# Recognition of a PqqD family protein by a nanobody

The target was a PqqD family protein from Erythrobacteraceae.

Target sequence: MSEVISSRTVPLPAKDVLSTEVSGAAVLMSMDSGKFIELNETGRDIWKLTDGSTSVSQIVDTLQEQYDVAHDHCLAEVVALYRKLHEEGLVEISS

Starting nanobody, numbered sequentially along the chain: QVQLQESGGGLVQPGGSLRLSCAASGTGAGGLAMGWYRQAPGKERELVASIESGIIPKYAESVEGRFTISRDNVKNTLYLQMNSLKPEDTAMYYCRDDESGSWGQGTQVTVSS

Structure prediction before any mutation:
């Protein structure tokens, strides 16, 4: 079943993903493909909240405490990042 | 429908600087994944720099360290700061919204002594 990512989605790190922090950023790597994504500070913050128990809505609320950003823009950015991470096999989206 | 309007091109001497702007408007102008591309005479259009939500910007090797892509989320505007310009940077520069596949009309950058 394909999933729509929304404010209710609770993302979970995929299995076999390595992550590490480098100079305020994060690097995620899929052990299956060896491909990697480098996250900026915002992406790193989002990844640190990706735990299978925090909804997109809650992540947005947390980011708005740290950043001067409109709610709808922040939501769109978070959803876009998770869409990319899901495409790369780095997160699981299960409704 | 996303509409993109580039500006800021022009004629500049080697070593000079220019800042390109790309104003996004219309339905779907969220700017979730955007980039600057360029096409020199007789060459294929190539990626210069791209920005995606939460991901470190990517740059073509030939511009690394000289160009900086950024986005103003309030103005819905994408920028390309171009420093230390070289004759090899001469090209038509295009803004693209990768989500919608929309292109701007392009802005000419000419670096000539």
């Amino acid at each position: 079943m394909s999933e729509v990512i929304s404010s209710r989605t609770v993302p979970l790190p995929a299995k076999d993903v390595l992550s590490t922090e480098v100079s305020g950023a994060a690097v995620l790597m899929s052990m299956d493909s060896g491909k990697f994504i480098e996250l900026n500070e915002t992406g790193r913050d989002i990844w640190k909240l990706t735990d299978g128990s925090t909804s997109v809505s809650q992540i947005v609320d947390t980011l708005q405490e740290q950043y001067d950003v409109a709610h709808d823009h922040c939501l769109a950015e978070v959803v876009a990042l998770y869409r990319k991470l899901h495409e790369e096999g780095l997160v699981e989206i299960s409704s | 429908q996303v509409q993109l309007q580039e500006s800021g091109g022009g004629l500049v001497q080697p070593g000079g600087s220019l800042r390109l702007s790309c104003a996004a408007s219309g339905t779907g102008a969220g700017g979730l994944a955007m980039g600057w591309y360029r096409q020199a005479p007789g060459k294929e259009r190539e990626l210069v720099a791209s920005i995606e939500s939460g991901i470190i910007p990517k740059y073509a090797e030939s511009v690394e360290g000289r160009f900086t892509i950024s986005r103003d989320n309030v103005k819905n505007t994408l920028y390309l700061q171009m420093n230390s310009l070289k004759p090899e940077d001469t090209a038509m520069y295009y803004c693209r919204d990768d989500e919608s596949g929309s292109w701007g009309q392009g802005t000419q950058v000419t670096v000539s002594s």

All structures and effects on binding described here are computed estimates, presumably reasonable but never measured.

## Candidate 1: G30->R, S53->N, G54->L

The G30->R, S53->N, G54->L form of the binder was predicted to grip the target less tightly than the starting design. In the binder's CDR2 loop, S53 had hydrogen-bonded to target E77, and G54 had made a backbone-to-backbone hydrogen bond with target N40. G30, in CDR1, had grazed target H73. The candidate could not be placed reliably, and the starting design remained the current lead.

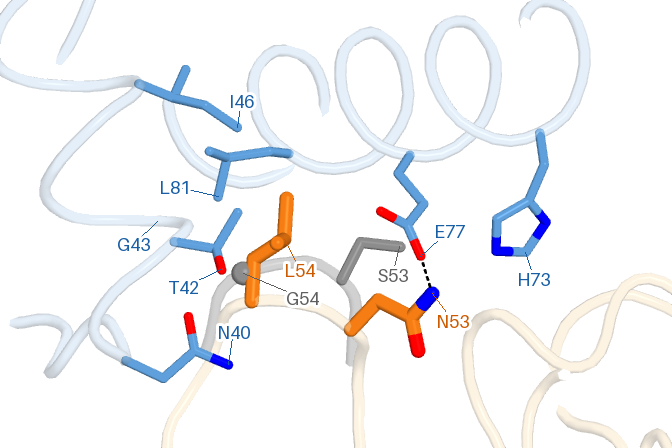
Binder changes G54->L and S53->N, with old side chains in gray, new ones in orange and target residues, including N40 and E77, in blue. Dashes in these pictures mark polar contacts in a single prediction; the text goes by what most predictions agree on, which may be fewer bonds.

## Candidate 2: S53->A, I55->S, I56->L

The computed effect of S53->A, I55->S and I56->L on binding was strongly unfavorable. In CDR2, I55 had rested against target I37 and L81, and I56 against target E38, L39 and N40. No dependable pose emerged. Losing the hydroxyl at 53 and the hydrophobic bulk at 55 may both have contributed.

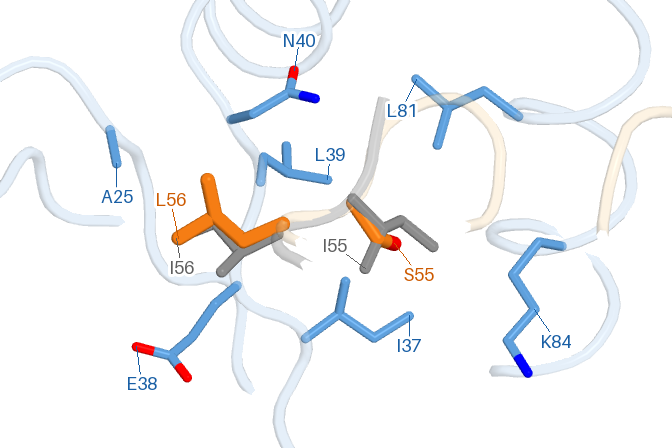
I56->L and I55->S, overlaid on the earlier pose beside target I37, E38 and L81.

## Candidate 3: G30->Q

Relative to the current lead, G30->Q made the nanobody a much poorer predicted binder, with no well-defined pose. The glycine had only brushed target H73, so the contacts did not explain so large a loss.

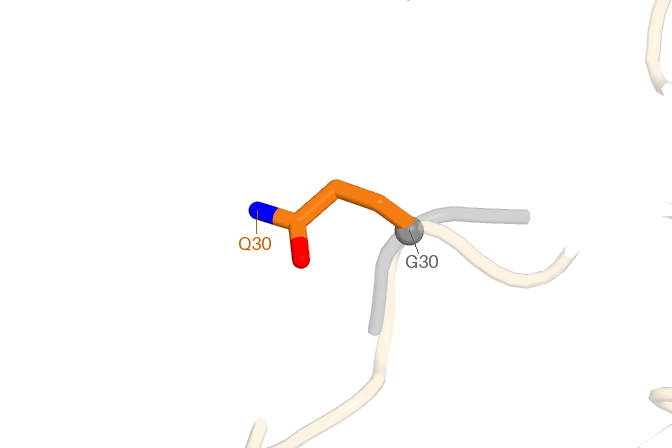
G30->Q, overlaid on the earlier pose, with no target residue near enough to draw.

## Candidate 4: S53->K, G54->F, I56->N

The S53->K, G54->F, I56->N variant showed essentially unchanged predicted binding and was not kept. Binder F54 preserved the backbone bond to target N40 and reached a largely hydrophobic patch formed by T42, G43, I46, E77, V78 and L81. Binder N56 added a hydrogen bond to target E38 but left L39, and binder E52 settled against target K84.

However, target E77 lost its hydrogen bond from position 53 and its salt bridge with framework residue R71, while binder N73 no longer packed against target H73. The gains and losses may have cancelled.

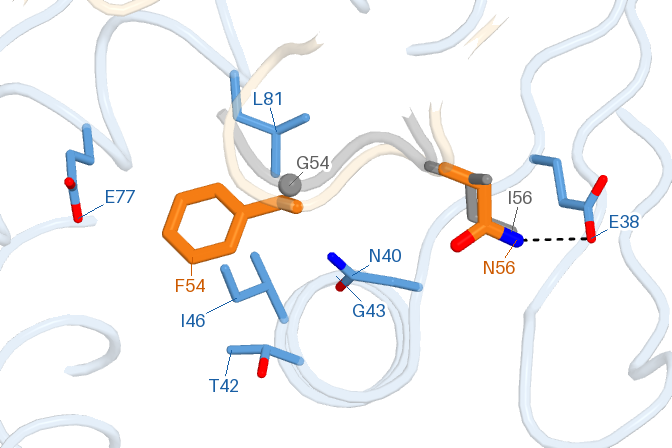
G54->F and I56->N with target E38, N40, I46 and L81.

## Candidate 5: I56->R

The I56->R form was predicted to grip the target more tightly, and it became the current lead. Arginine kept the backbone hydrogen bond and packing with E38, on a target strand, but gave up the contacts with L39 and N40. A positive side chain may have suited this acidic neighbor better than a hydrophobic one, although no salt bridge appeared.

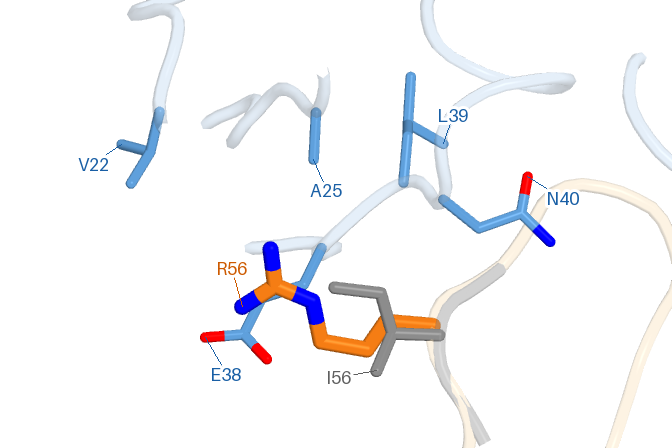
I56->R with target E38, L39 and N40.

## Candidate 6: G54->E

For G54->E, the modelled effect on binding was strongly unfavorable. Glycine had bonded to the backbone of target N40, whereas the variant had no reliable pose. A carboxylate here would probably have faced both hydrophobic side chains and the like charge of target E77.

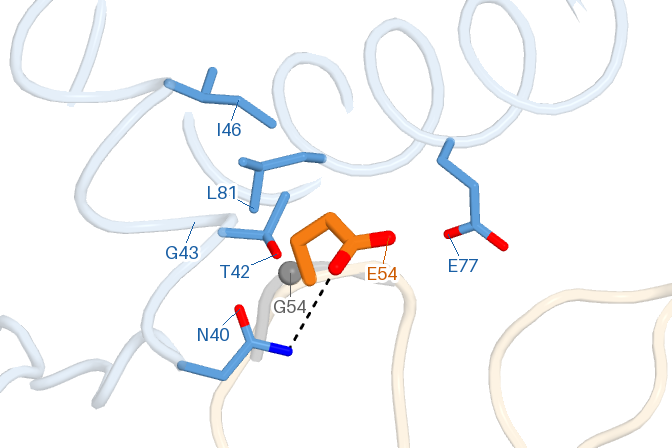
G54->E with target N40, I46, E77 and L81.

## Candidate 7: L32->A, S53->R, R56->N

Compared with the current lead, L32->A, S53->R and R56->N gave a much poorer predicted binder whose placement was uncertain. L32, in CDR1, had lain against A76, E77 and A80 on a target helix. Shortening it while also replacing the residues that met target E77 and E38 left no single identifiable cause.

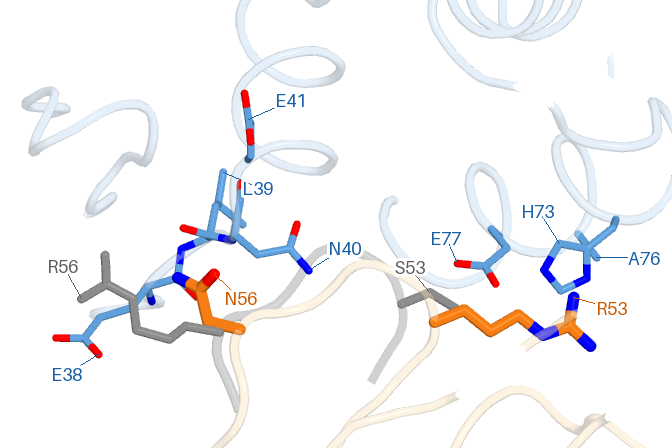
S53->R and R56->N, overlaid on the earlier pose beside target E38, N40 and E77.

## Candidate 8: G54->A

The G54->A variant showed poorer predicted binding. The backbone bond to target N40 survived and the new methyl group touched target L81, so lost contacts were not the explanation. Glycine may have allowed a loop conformation that other residues adopt at some cost.

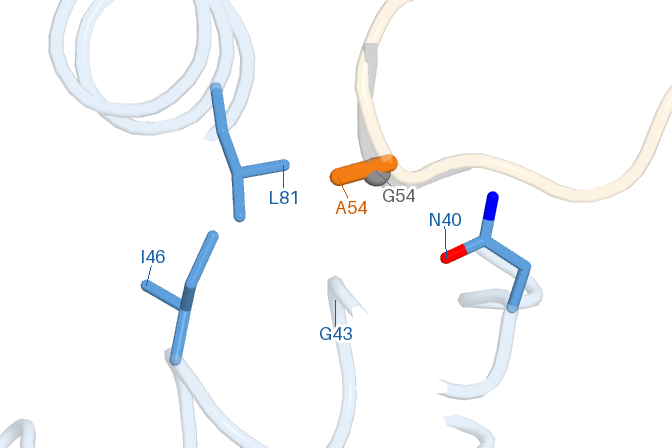
G54->A with target N40, G43, I46 and L81.

## Candidate 9: L32->P, E52->Q, S53->G

With L32->P, E52->Q and S53->G, the binder was expected to hold the target far less tightly. P32 retained target A80 but lost A76 and E77, and G53 gave up the hydrogen bond to E77. Q52, like the glutamate before it, made only glancing contact. A looser fit along the target helix was a plausible cause.

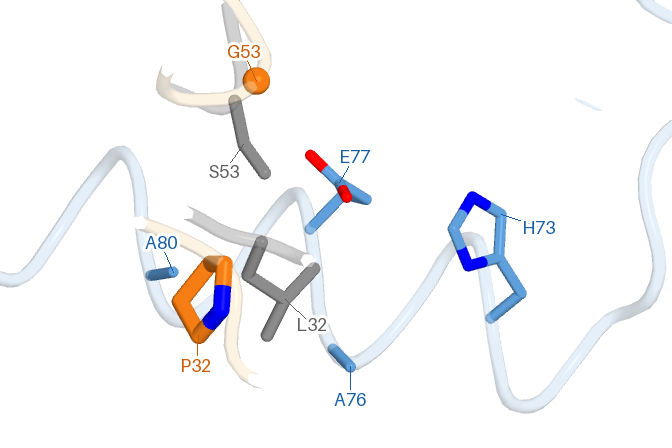
L32->P and S53->G with target A76, E77 and A80.

## Candidate 10: G30->K

The predicted effect of G30->K on binding was favorable, and it joined R56 in the current lead. Lysine merely grazed target H73, as glycine had, so the contacts left the gain unexplained.

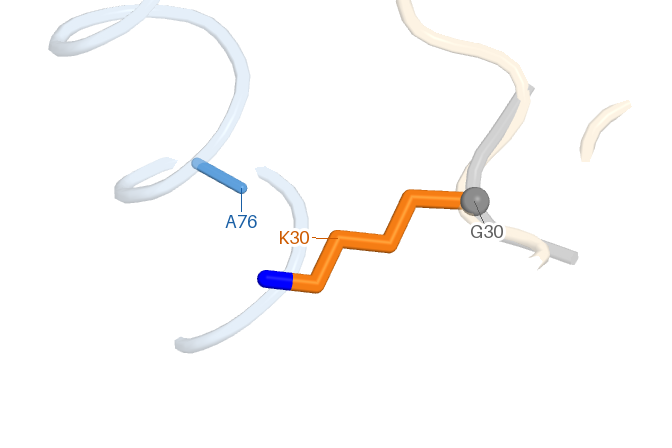
G30->K with target A76.

## Candidate 11: R56->I

Relative to the current lead, R56->I made the nanobody a much poorer binder in the model. Arginine had lain against target E38, but the revertant could not be positioned with confidence. This supported the preference for arginine, although the contacts did not reveal why isoleucine had allowed a pose in the starting design and not here.

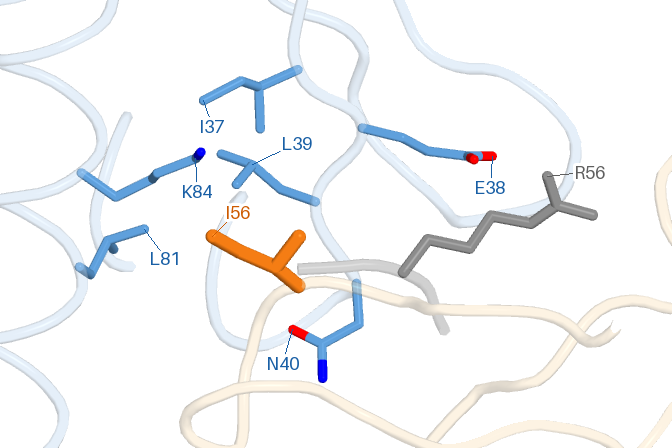
R56->I with target I37, E38, L39 and N40.

## Candidate 12: K30->S, R56->I, D98->E

The K30->S, R56->I, D98->E variant showed poorer computed binding. I56 kept the backbone bond to target E38 and regained L39 and N40. S30 made no lasting contact, nor did either acidic residue at position 98 in CDR3. The decline probably reflected the removal of two previously helpful residues.

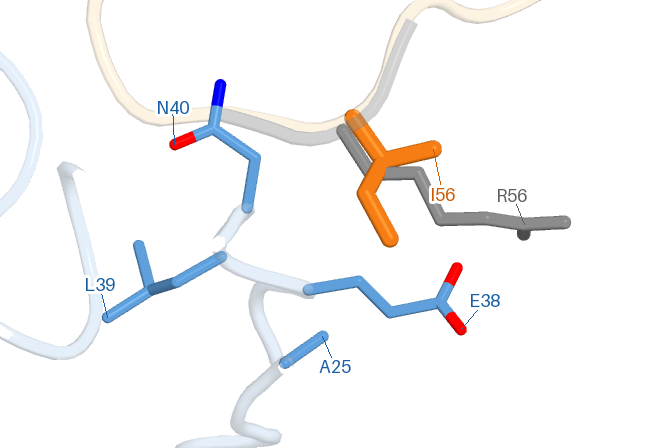
R56->I with target A25, E38, L39 and N40.

## Candidate 13: G54->T

The G54->T form was predicted to grip the target far less tightly. Threonine kept the bond to target N40 and packed against G43 and L81, while binder S53 gained a backbone hydrogen bond to N40. Binder K58, however, came close to the like-charged target K84. That repulsion, or strain from a branched residue in place of glycine, may have outweighed the added contacts.

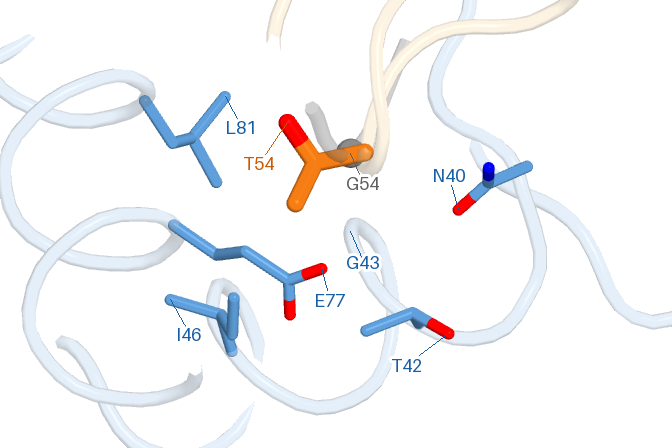
G54->T with target N40, G43 and L81.

## Candidate 14: K30->R, S53->R, R56->I

Together, K30->R, S53->R and R56->I had a strongly unfavorable predicted effect on binding and gave no trustworthy pose. A long side chain replaced the serine lying against target E77, and the arginine beside target E38 was removed. Because R56->I had been very costly alone, the roles of the other changes were unclear.

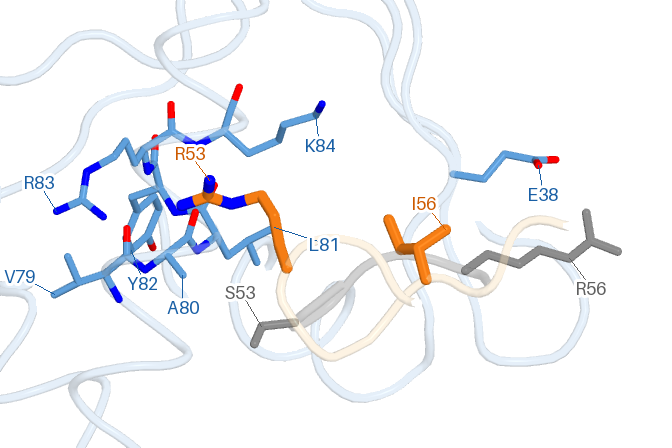
R56->I and S53->R, overlaid on the earlier pose beside target E38, A80 and L81.

## Candidate 15: S53->P

Compared with the current lead, S53->P gave a roughly equivalent predicted binder and was not adopted. Serine in this lead packed against target E77 without a hydrogen bond, so there may have been little to lose. Proline kept that contact and added target A80, although binder K58 again approached target K84.

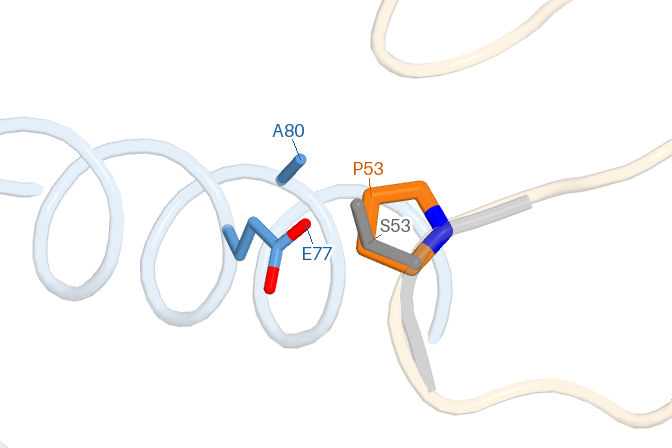
S53->P with target E77 and A80.

## Candidate 16: L32->F, S53->R, G54->F

The L32->F, S53->R, G54->F variant showed much poorer predicted binding. F32 added target A80 to its contacts, and F54 again covered the patch around target I46, V78 and L81. Binder R53 and E52 formed salt bridges with target E77 and K84, respectively. These apparent gains did not explain the result, though three larger side chains may have strained the loops.

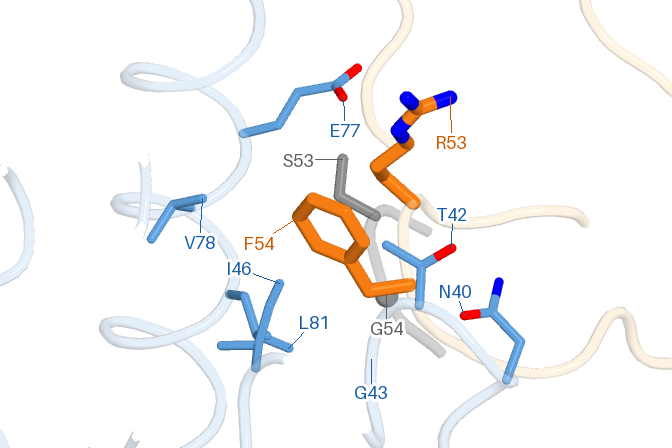
G54->F and S53->R with target I46, E77, V78 and L81.

## Candidate 17: K30->Y, G31->L, D98->E

The K30->Y, G31->L, D98->E form was predicted to grip the target more tightly, and all three changes entered the current lead. Where lysine had only skimmed target H73, tyrosine packed against H73 and A76, its broad ring plausibly suiting that helical surface. Positions 31 and 98 made no persistent contact before or after.

Elsewhere, binder E52 gained a salt bridge with target K84, and binder S53 gained hydrogen bonds to the side chain and backbone of target E77. No change was tested alone, so the credit belonged to the set.

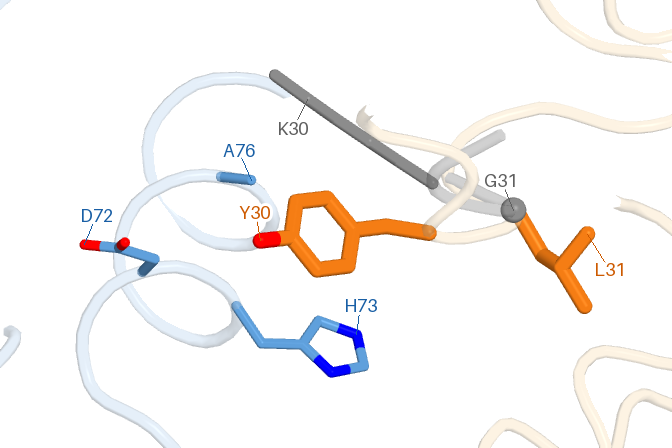
K30->Y and G31->L with target D72, H73 and A76.

## Candidate 18: E52->W

The computed effect of E52->W on binding was about neutral, and glutamate was retained. Tryptophan still lay against target K84 but traded the salt bridge for a hydrogen bond to the backbone of target A80, apparently an even exchange.

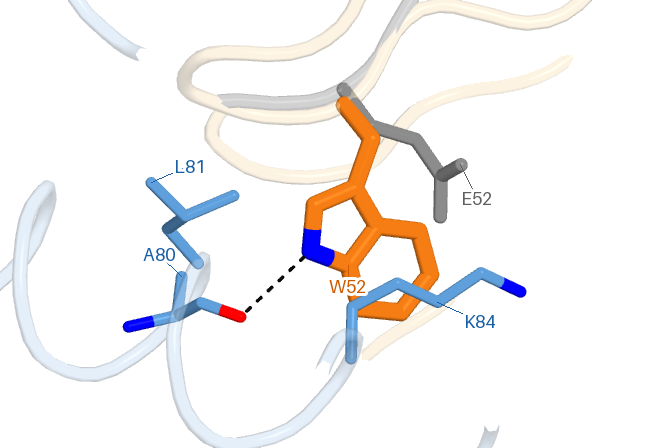
E52->W with target A80, L81 and K84.

## Candidate 19: S53->R

Relative to the current lead, S53->R made the nanobody a much poorer predicted binder, without a reliable pose. Serine had hydrogen-bonded to both the side chain and the backbone of target E77. Despite its complementary charge, arginine probably could not reproduce that close fit.

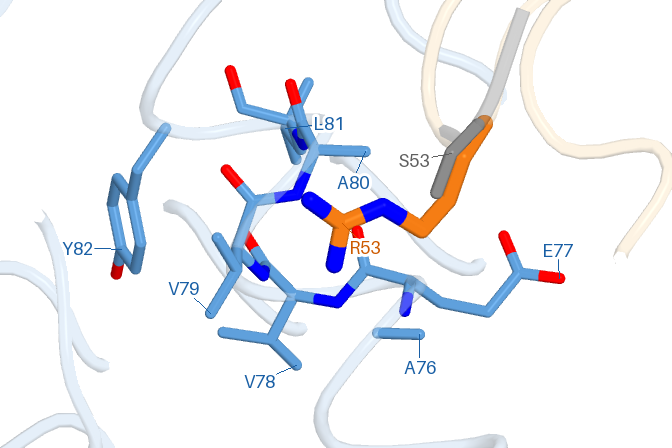
S53->R, overlaid on the earlier pose beside target A76, E77 and A80.

## The final design

Candidate 17 was the best overall, with predicted binding far better than at the start and a moderately confident interface. Its net changes were G30->Y, G31->L, I56->R and D98->E.

Final sequence: QVQLQESGGGLVQPGGSLRLSCAASGTGAYLLAMGWYRQAPGKERELVASIESGIRPKYAESVEGRFTISRDNVKNTLYLQMNSLKPEDTAMYYCRDEESGSWGQGTQVTVSS

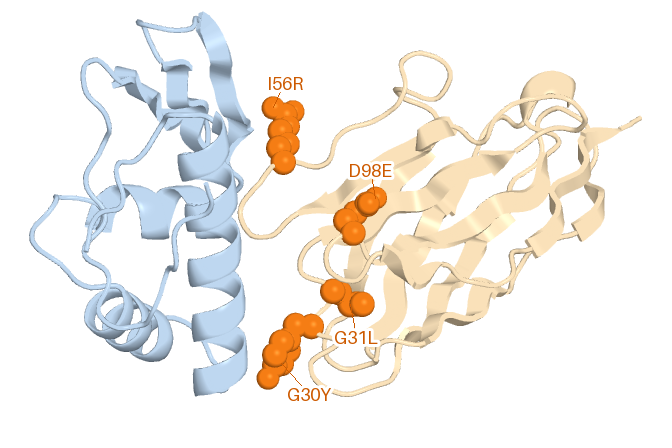
The final complex, with the target in pale blue, the binder in pale orange and side chains that differ from the start as orange spheres.

## What the target wants from a binder

The predictions favored an interface centered on CDR2, with backbone hydrogen bonds from binder G54 and R56 to target N40 and E38. Arginine was preferred to isoleucine at 56, and glycine to every single replacement tried at 54. Between them, I55, never changed alone, supplied hydrophobic packing against target I37, L81 and K84.

Along the target's helical face, the favored design placed an aromatic Y30 against H73 and A76, an aliphatic L32 against A76, E77 and A80, and a compact S53 against E77. Proline at 53 and tryptophan at 52 were tolerated without benefit. Binder E52, R71 and E99 formed salt bridges with target K84, E77 and R83, respectively, and binder N73 rested against target H73.

The predictions argued against alanine, threonine or glutamate at 54, arginine at 53, glutamine at 30 and a return to isoleucine at 56. Phenylalanine at 54 at best broke even, and every candidate that replaced L32 or I55 fared far worse, though always alongside other changes. Extra contacts alone were a poor guide to predicted binding.